Engineer: The target is succinate dehydrogenase assembly factor 2 from Orientia tsutsugamushi: MIYRATYRGCKESDLLLSKFLSKHLEFLSDKELLDFALILDCDDKDVYEWTTNKKPSPKHLNKKLISMLKSIEQL

The starting nanobody is: EVQLVESGGGLVQPGRSLTLSCAASGFPVIHNLMGWYRQAPGKQRELVAAIYSHHAASADSVKGRFTISRDNAKNSIYLQMNSLRPEDTALYYCAAYVHGYGRAYWGQGTQVTVSS

Here is the predicted structure of the unmutated complex.
């Protein structure tokens, strides 16, 4: 496993995920908790680009959670 | 230094149980989203369970058989695997999504083999 820059999150994605965790995580359903873990398994740069509308999110990811992340970005 | 060390894997007969352990250092497990993943040969990695604070969930593929839990005093999470089937044969990974670090951390994995 490469431990260099490919495993550093981007600052924008880290801030977004931190805000989401502080606001929502303890209130998610079981399915939403599992689906959020899948989002966190993705590349941090990709997550940032999905939530700032620079590219569409993959169809297999939970769209409600992506929308909630987009809402955090607008704040 | 963030470190995750899995243990408890082995060879077991179908229908038996195993408990996997993941000892964490460098961060408190209670404040972070933790999960168990598995990867069988030739298959994609699959999330089997996740825990955050007091909220734990198991994936549909193992629901009712696998339970994730946490021991804050030992800074560890566990996967209790009951009624094991040959299909559960995989390398099992502990993962942490450590708040403020912006990335997931992974252990080296522990092998579970369910066979006669």
């Amino acid at each position: 496993m490469i431990y260099r820059a490919t495993y550093r999150g981007c600052k924008e994605s880290d801030l977004l995920l931190s805000k989401f965790l502080s606001k929502h995580l303890e209130f998610l359903s079981d399915k939403e908790l599992l689906d959020f873990a899948l989002i966190l398994d993705c590349d941090d740069k990709d997550v940032y680009e999905w939530t700032t509308n620079k590219k569409p999110s993959p169809k297999h990811l939970n769209k409600k959670l992506i929308s909630m992340l987009k809402s955090i970005e607008q704040l | 230094e963030v470190q995750l060390v899995e243990s408890g894997g082995g060879l077991v007969q179908p229908g038996r149980s195993l408990t996997l352990s993941c000892a964490a250092s460098g961060f408190p497990v209670i404040h972070n989203l933790m999960g168990w993943y598995r990867q069988a040969p030739g298959k994609q990695r699959e999330l089997v369970a996740a825990i955050y604070s007091h909220h734990a969930a198991s994936a549909d593929s193992v629901k009712g058989r696998f339970t994730i839990s946490r021991d804050n005093a030992k800074n560890s999470i566990y996967l209790q695997m009951n009624s094991l089937r040959p299909e559960d044969t995989a390398l099992y990974y502990c993962a942490a999504y450590v708040h403020g670090y912006g990335r997931a951390y992974w252990g080296q994995g522990t092998q579970v083999t369910v066979s006669s």

Analyst: All structures and changes in binding here are computed predictions, not laboratory measurements.

Engineer: Numbering sequentially along each chain, what do the binder mutations A to V at position 57, in CDR2, and Y to F at position 97, in CDR3, do together?

Analyst: The starting design has no reliable placement on the target, so neither old residue has assignable contacts. The modelled interface deteriorates. The candidate's placement is also uncertain, leaving the cause unclear.

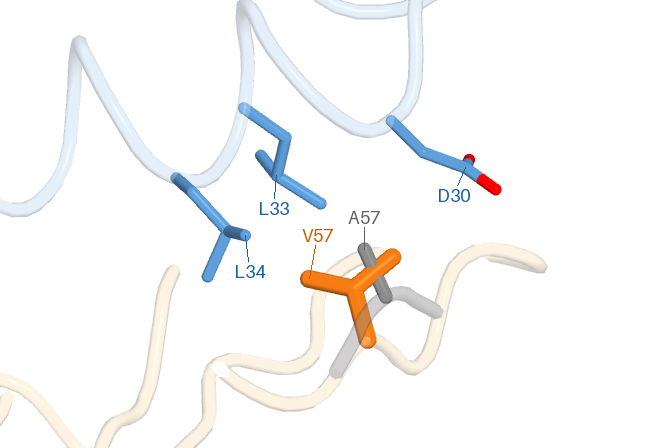
A to V at position 57, with the old side chain gray, the new one orange and target D30, L33 and L34 blue. Dashes in these pictures mark polar contacts in a single prediction; the text counts only contacts that most of the models share.

Engineer: What about L to A at position 33, in CDR1?

Analyst: The leucine's partners are unknown. Here too the modelled interface deteriorates, perhaps through lost hydrophobic surface, though no dependable pose supports that.

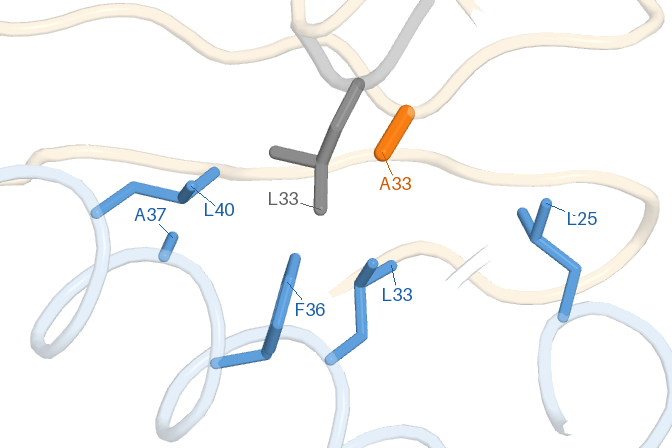
L to A at position 33, with target L33, F36, A37 and L40.

Engineer: And Y to F at position 97 alone?

Analyst: Y97 has no defined contacts, and the modelled interface holds steady. The hydroxyl seems dispensable in this poorly placed binder.

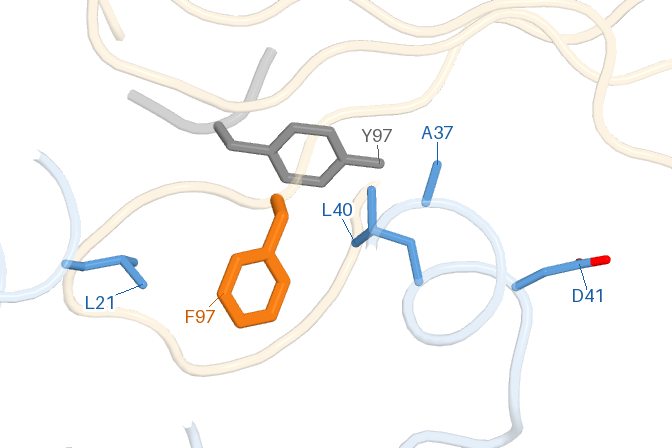
Y to F at position 97, with target L21, A37, L40 and D41.

Engineer: And A to V at position 57 alone?

Analyst: A57's contacts are likewise unresolved. The modelled interface deteriorates, suggesting that valine accounts for the double mutation's result. Its branching may fit poorly, but the pose remains uncertain.

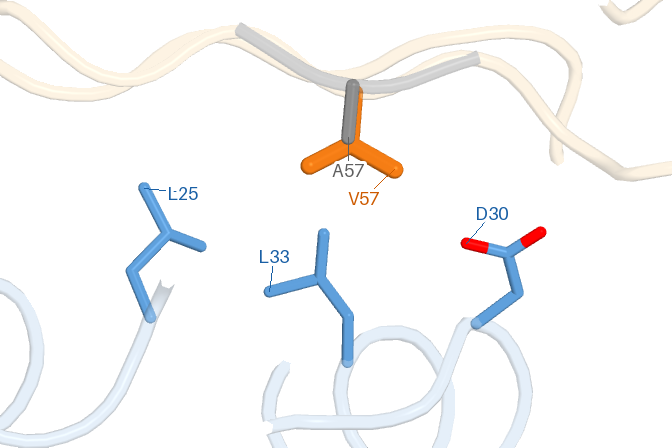
A to V at position 57, with the old binder overlaid on the new pose beside target L25, D30 and L33.

Engineer: How does G to V at position 100, in CDR3, fare?

Analyst: The glycine cannot be placed either. The modelled interface is essentially unchanged, and valine finds no consistent target partner. The starting design remains the baseline.

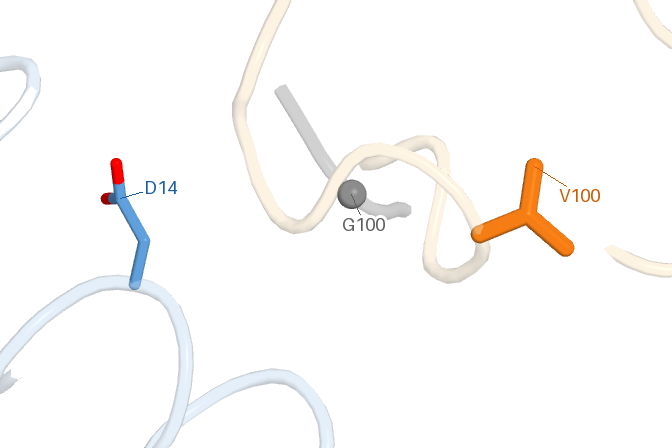
G to V at position 100, with target D14.

Engineer: What happens with L to F at position 33?

Analyst: Starting from a leucine without defined contacts, the modelled interface improves, making this candidate the baseline. Binder F33 rests against target L33, F36, A37 and L40. Since alanine does worse than leucine and phenylalanine better, this helical patch probably rewards hydrophobic bulk.

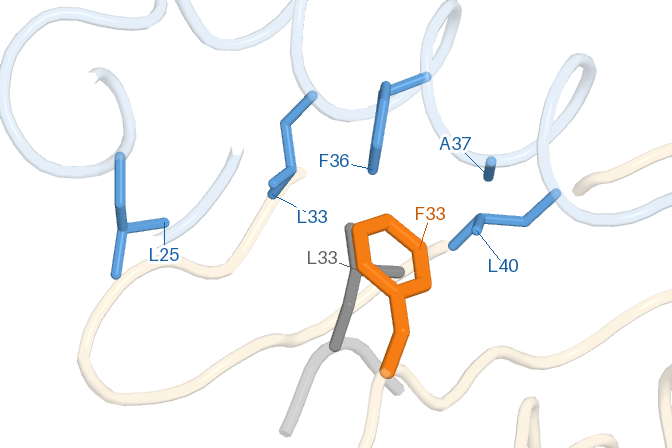
L to F at position 33, with target L33, F36, A37 and L40.

Engineer: What about G to N at position 102, in CDR3?

Analyst: G102 grazes target D44. The modelled interface stays level, so glycine remains. Asparagine contacts target D14 and hydrogen-bonds to D44, but binder Y97 loses its packing against target L17, possibly cancelling the gain.

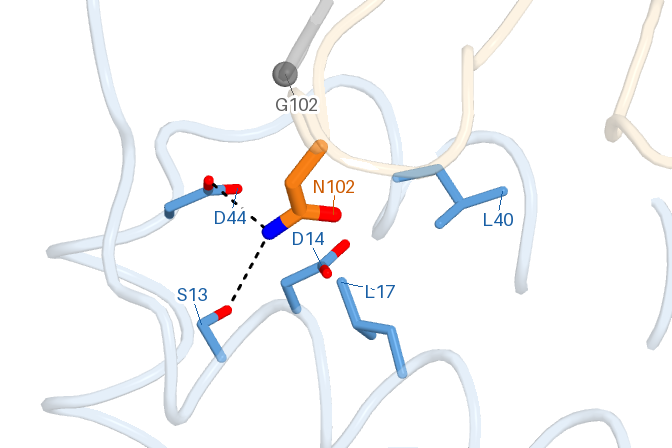
G to N at position 102, with target D14, L17 and D44.

Engineer: And H to I at position 55, in CDR2?

Analyst: H55 lies against target L28 and L33 and hydrogen-bonds to D30. With isoleucine the modelled interface deteriorates, and the pose becomes unreliable. Losing a polar partner for the aspartate is a plausible cause.

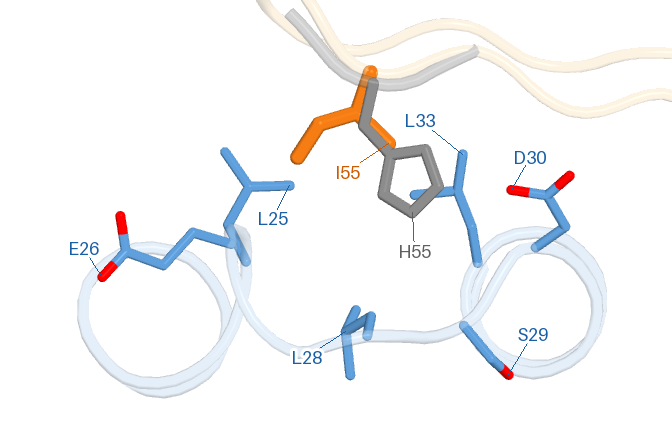
H to I at position 55, overlaid on the baseline pose beside target L28, D30 and L33.

Engineer: How about H to F at position 55?

Analyst: This replaces the same histidine and its bond to target D30. The modelled interface deteriorates sharply, again without a trustworthy pose. A ring that cannot donate a hydrogen bond is apparently no substitute.

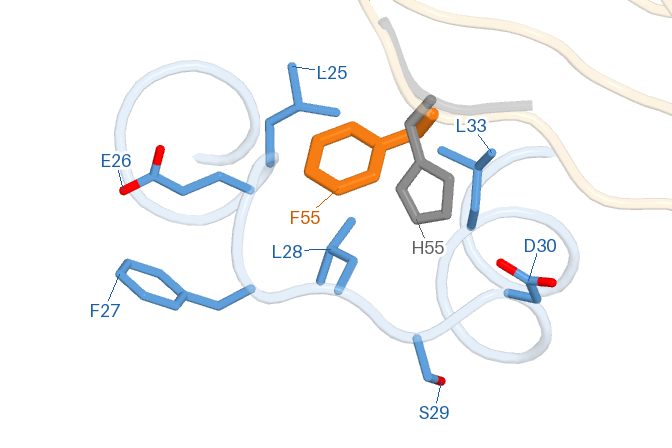
H to F at position 55, overlaid on the baseline pose beside target L28, D30 and L33.

Engineer: And H to R at position 55?

Analyst: Relative to the histidine touching target L28, D30 and L33, the modelled interface improves, and R55 joins the baseline. It forms a salt bridge with target D30, hydrogen-bonds to the backbone of L25 and L28, and leans on L25 and L33. Its positive charge and hydrogen-bond donors probably supply what isoleucine and phenylalanine lack. Other contacts shift too: binder H99 gains a hydrogen bond to target D14, and binder Y37 gains one to target D41 as binder R45 loses its salt bridge there.

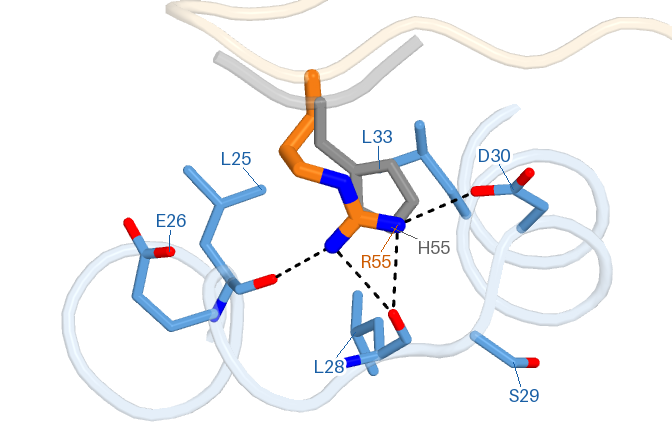
H to R at position 55, with target L25, L28, D30 and L33.

Engineer: What does A to Q at position 104, in CDR3, do?

Analyst: A104 sits against target D41. The modelled interface improves, so glutamine carries forward. It only brushes target L40 and D41, so the benefit may be indirect. Binder R45 regains its salt bridge to target D41, and binder L47 and H54 meet target A37 and L25 respectively, although binder Y37 and Y97 lose hydrogen bonds.

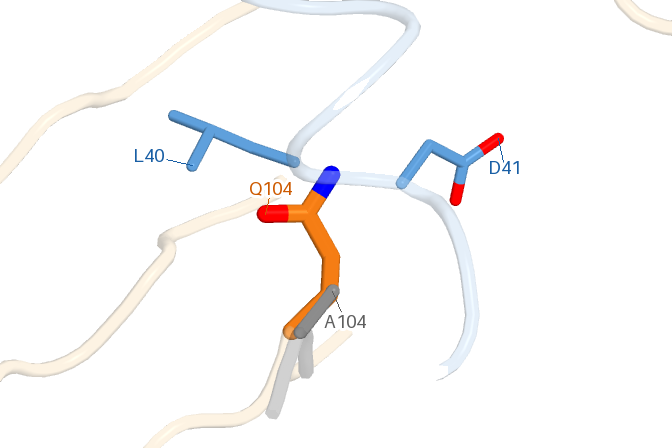
A to Q at position 104, with target L40 and D41.

Engineer: What about R to T at position 55 with G to K at position 102?

Analyst: R55 engages target D30 and the backbone of L25 and L28, while G102 skims target D14 and D44. The modelled interface deteriorates severely, leaving no reliable pose. Losing arginine's reach and charge could explain it, but the lysine may contribute.

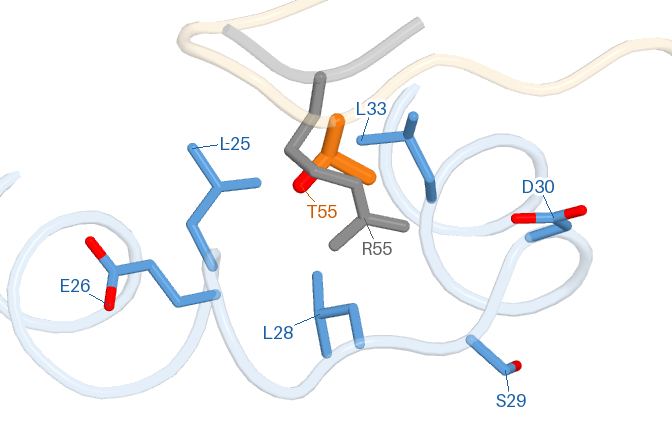
R to T at position 55, with target L25, L28 and D30.

Engineer: And A to T at position 59, in CDR2?

Analyst: A59 just reaches target L34. The modelled interface hardly changes, and alanine stays. Threonine packs more fully against that leucine, but binder H99 loses its packing on target S18, perhaps an even trade.

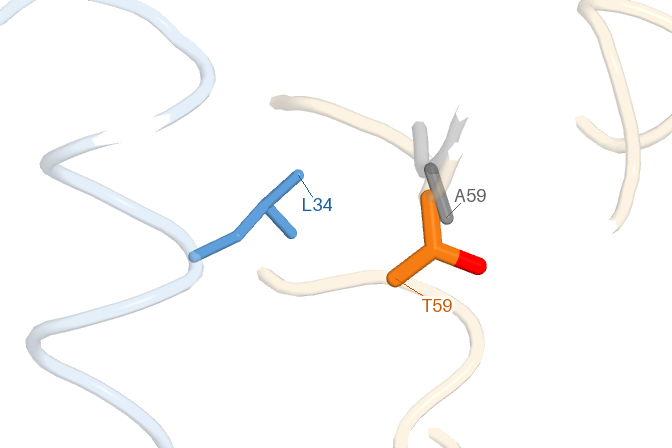
A to T at position 59, with target L34.

Engineer: How does Y to H at position 97 compare?

Analyst: Y97 now contacts target L17 and L40 and hydrogen-bonds to D44. The modelled interface is about the same, so tyrosine stays. Histidine preserves the L40 and D44 interactions. Together with the earlier phenylalanine result, this suggests that several rings are tolerated.

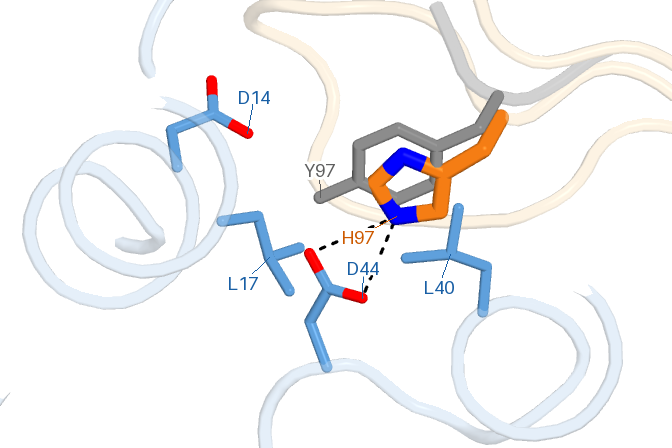
Y to H at position 97, with target L17, L40 and D44.

Engineer: What about Q to L at position 104?

Analyst: Q104 lightly touches target L40 and D41. The modelled interface deteriorates. Leucine packs against both, but binder H54, H99 and W106 lose packing elsewhere. A branched, nonpolar side chain beside the aspartate may shift how the binder sits.

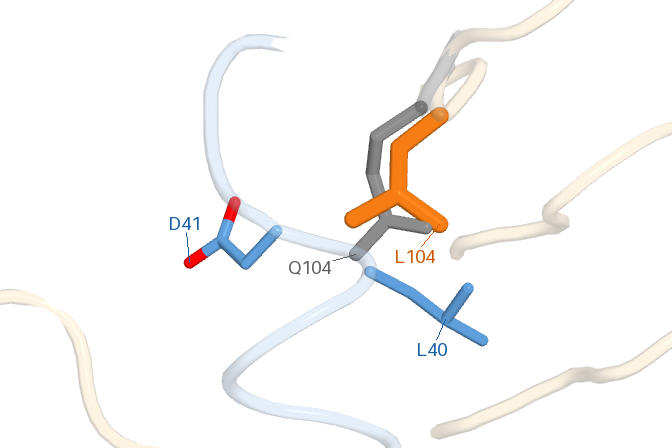
Q to L at position 104, with target L40 and D41.

Engineer: And A to F at position 56, in CDR2, with H to F at position 99, in CDR3?

Analyst: A56 grazes target D30 and L33, and H99 hydrogen-bonds to target D14 and S18. The modelled interface improves greatly, and both mutations enter the baseline. F56 still makes only glancing contact, whereas F99 nestles against target L17, S18 and L21. That largely hydrophobic packing may outweigh the lost hydrogen bonds, but neither mutation appears alone, so the credit belongs to the pair.

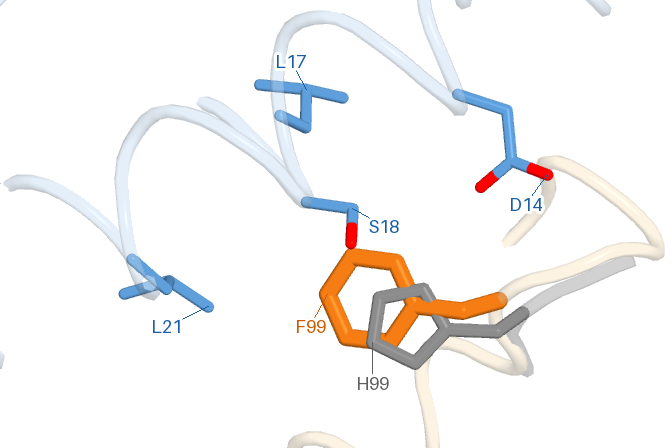
H to F at position 99, with target D14, L17, S18 and L21.

Engineer: What happens with F to Y at position 99?

Analyst: F99 lies against target L17, S18 and L21. The modelled interface deteriorates steeply. Tyrosine keeps only the S18 contact, probably because its added hydroxyl is hard to accommodate against the leucines.

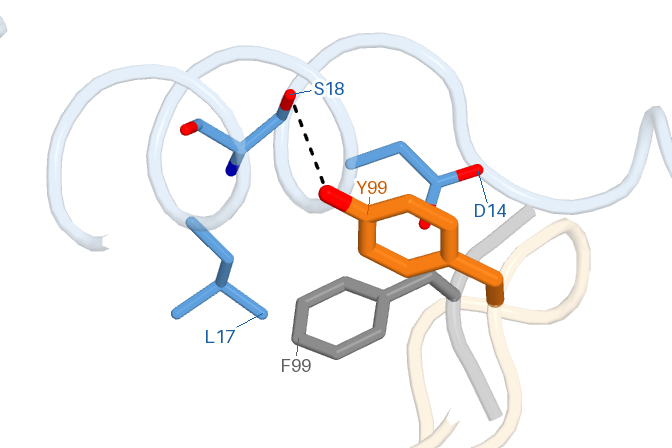
F to Y at position 99, with the old binder overlaid on the new pose beside target D14, L17 and S18.

Engineer: Which design is best overall?

Analyst: The baseline carrying F33, R55, F56, F99 and Q104, whose modelled interface is confidently placed and improves greatly on the start: EVQLVESGGGLVQPGRSLTLSCAASGFPVIHNFMGWYRQAPGKQRELVAAIYSHRFASADSVKGRFTISRDNAKNSIYLQMNSLRPEDTALYYCAAYVFGYGRQYWGQGTQVTVSS

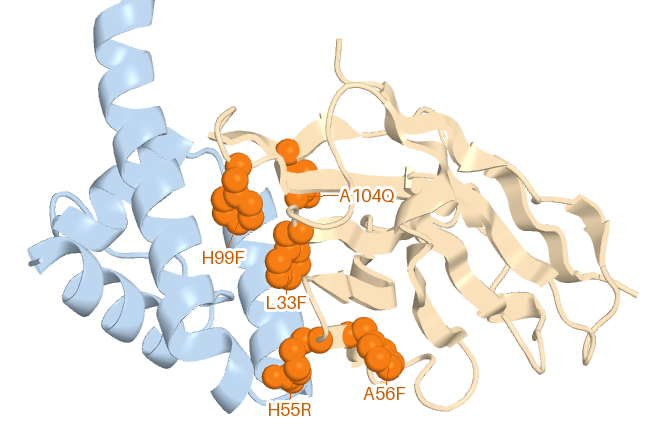
The final complex, with the target pale blue, the binder pale orange and side chains that differ from the start as orange spheres.

Engineer: What does this target want from a binder?

Analyst: The predictions favor hydrophobic rings on its helices and polar partners for its acidic residues. Phenylalanine suits binder position 33, against target L21, L33, F36, A37 and L40, and position 99, against target L17, S18 and L21. Position 55 favors arginine, reaching target D30 and the nearby backbone. Position 104 favors glutamine, which hydrogen-bonds to target D41 in the final model. Binder L47, Y52, A57 and Y97 add packing, while binder H54 and the G100 backbone hydrogen-bond to target E26 and D14 respectively. On the binder, the predictions argue against alanine at 33, nonpolar residues at 55, valine at 57, tyrosine at 99 and leucine at 104.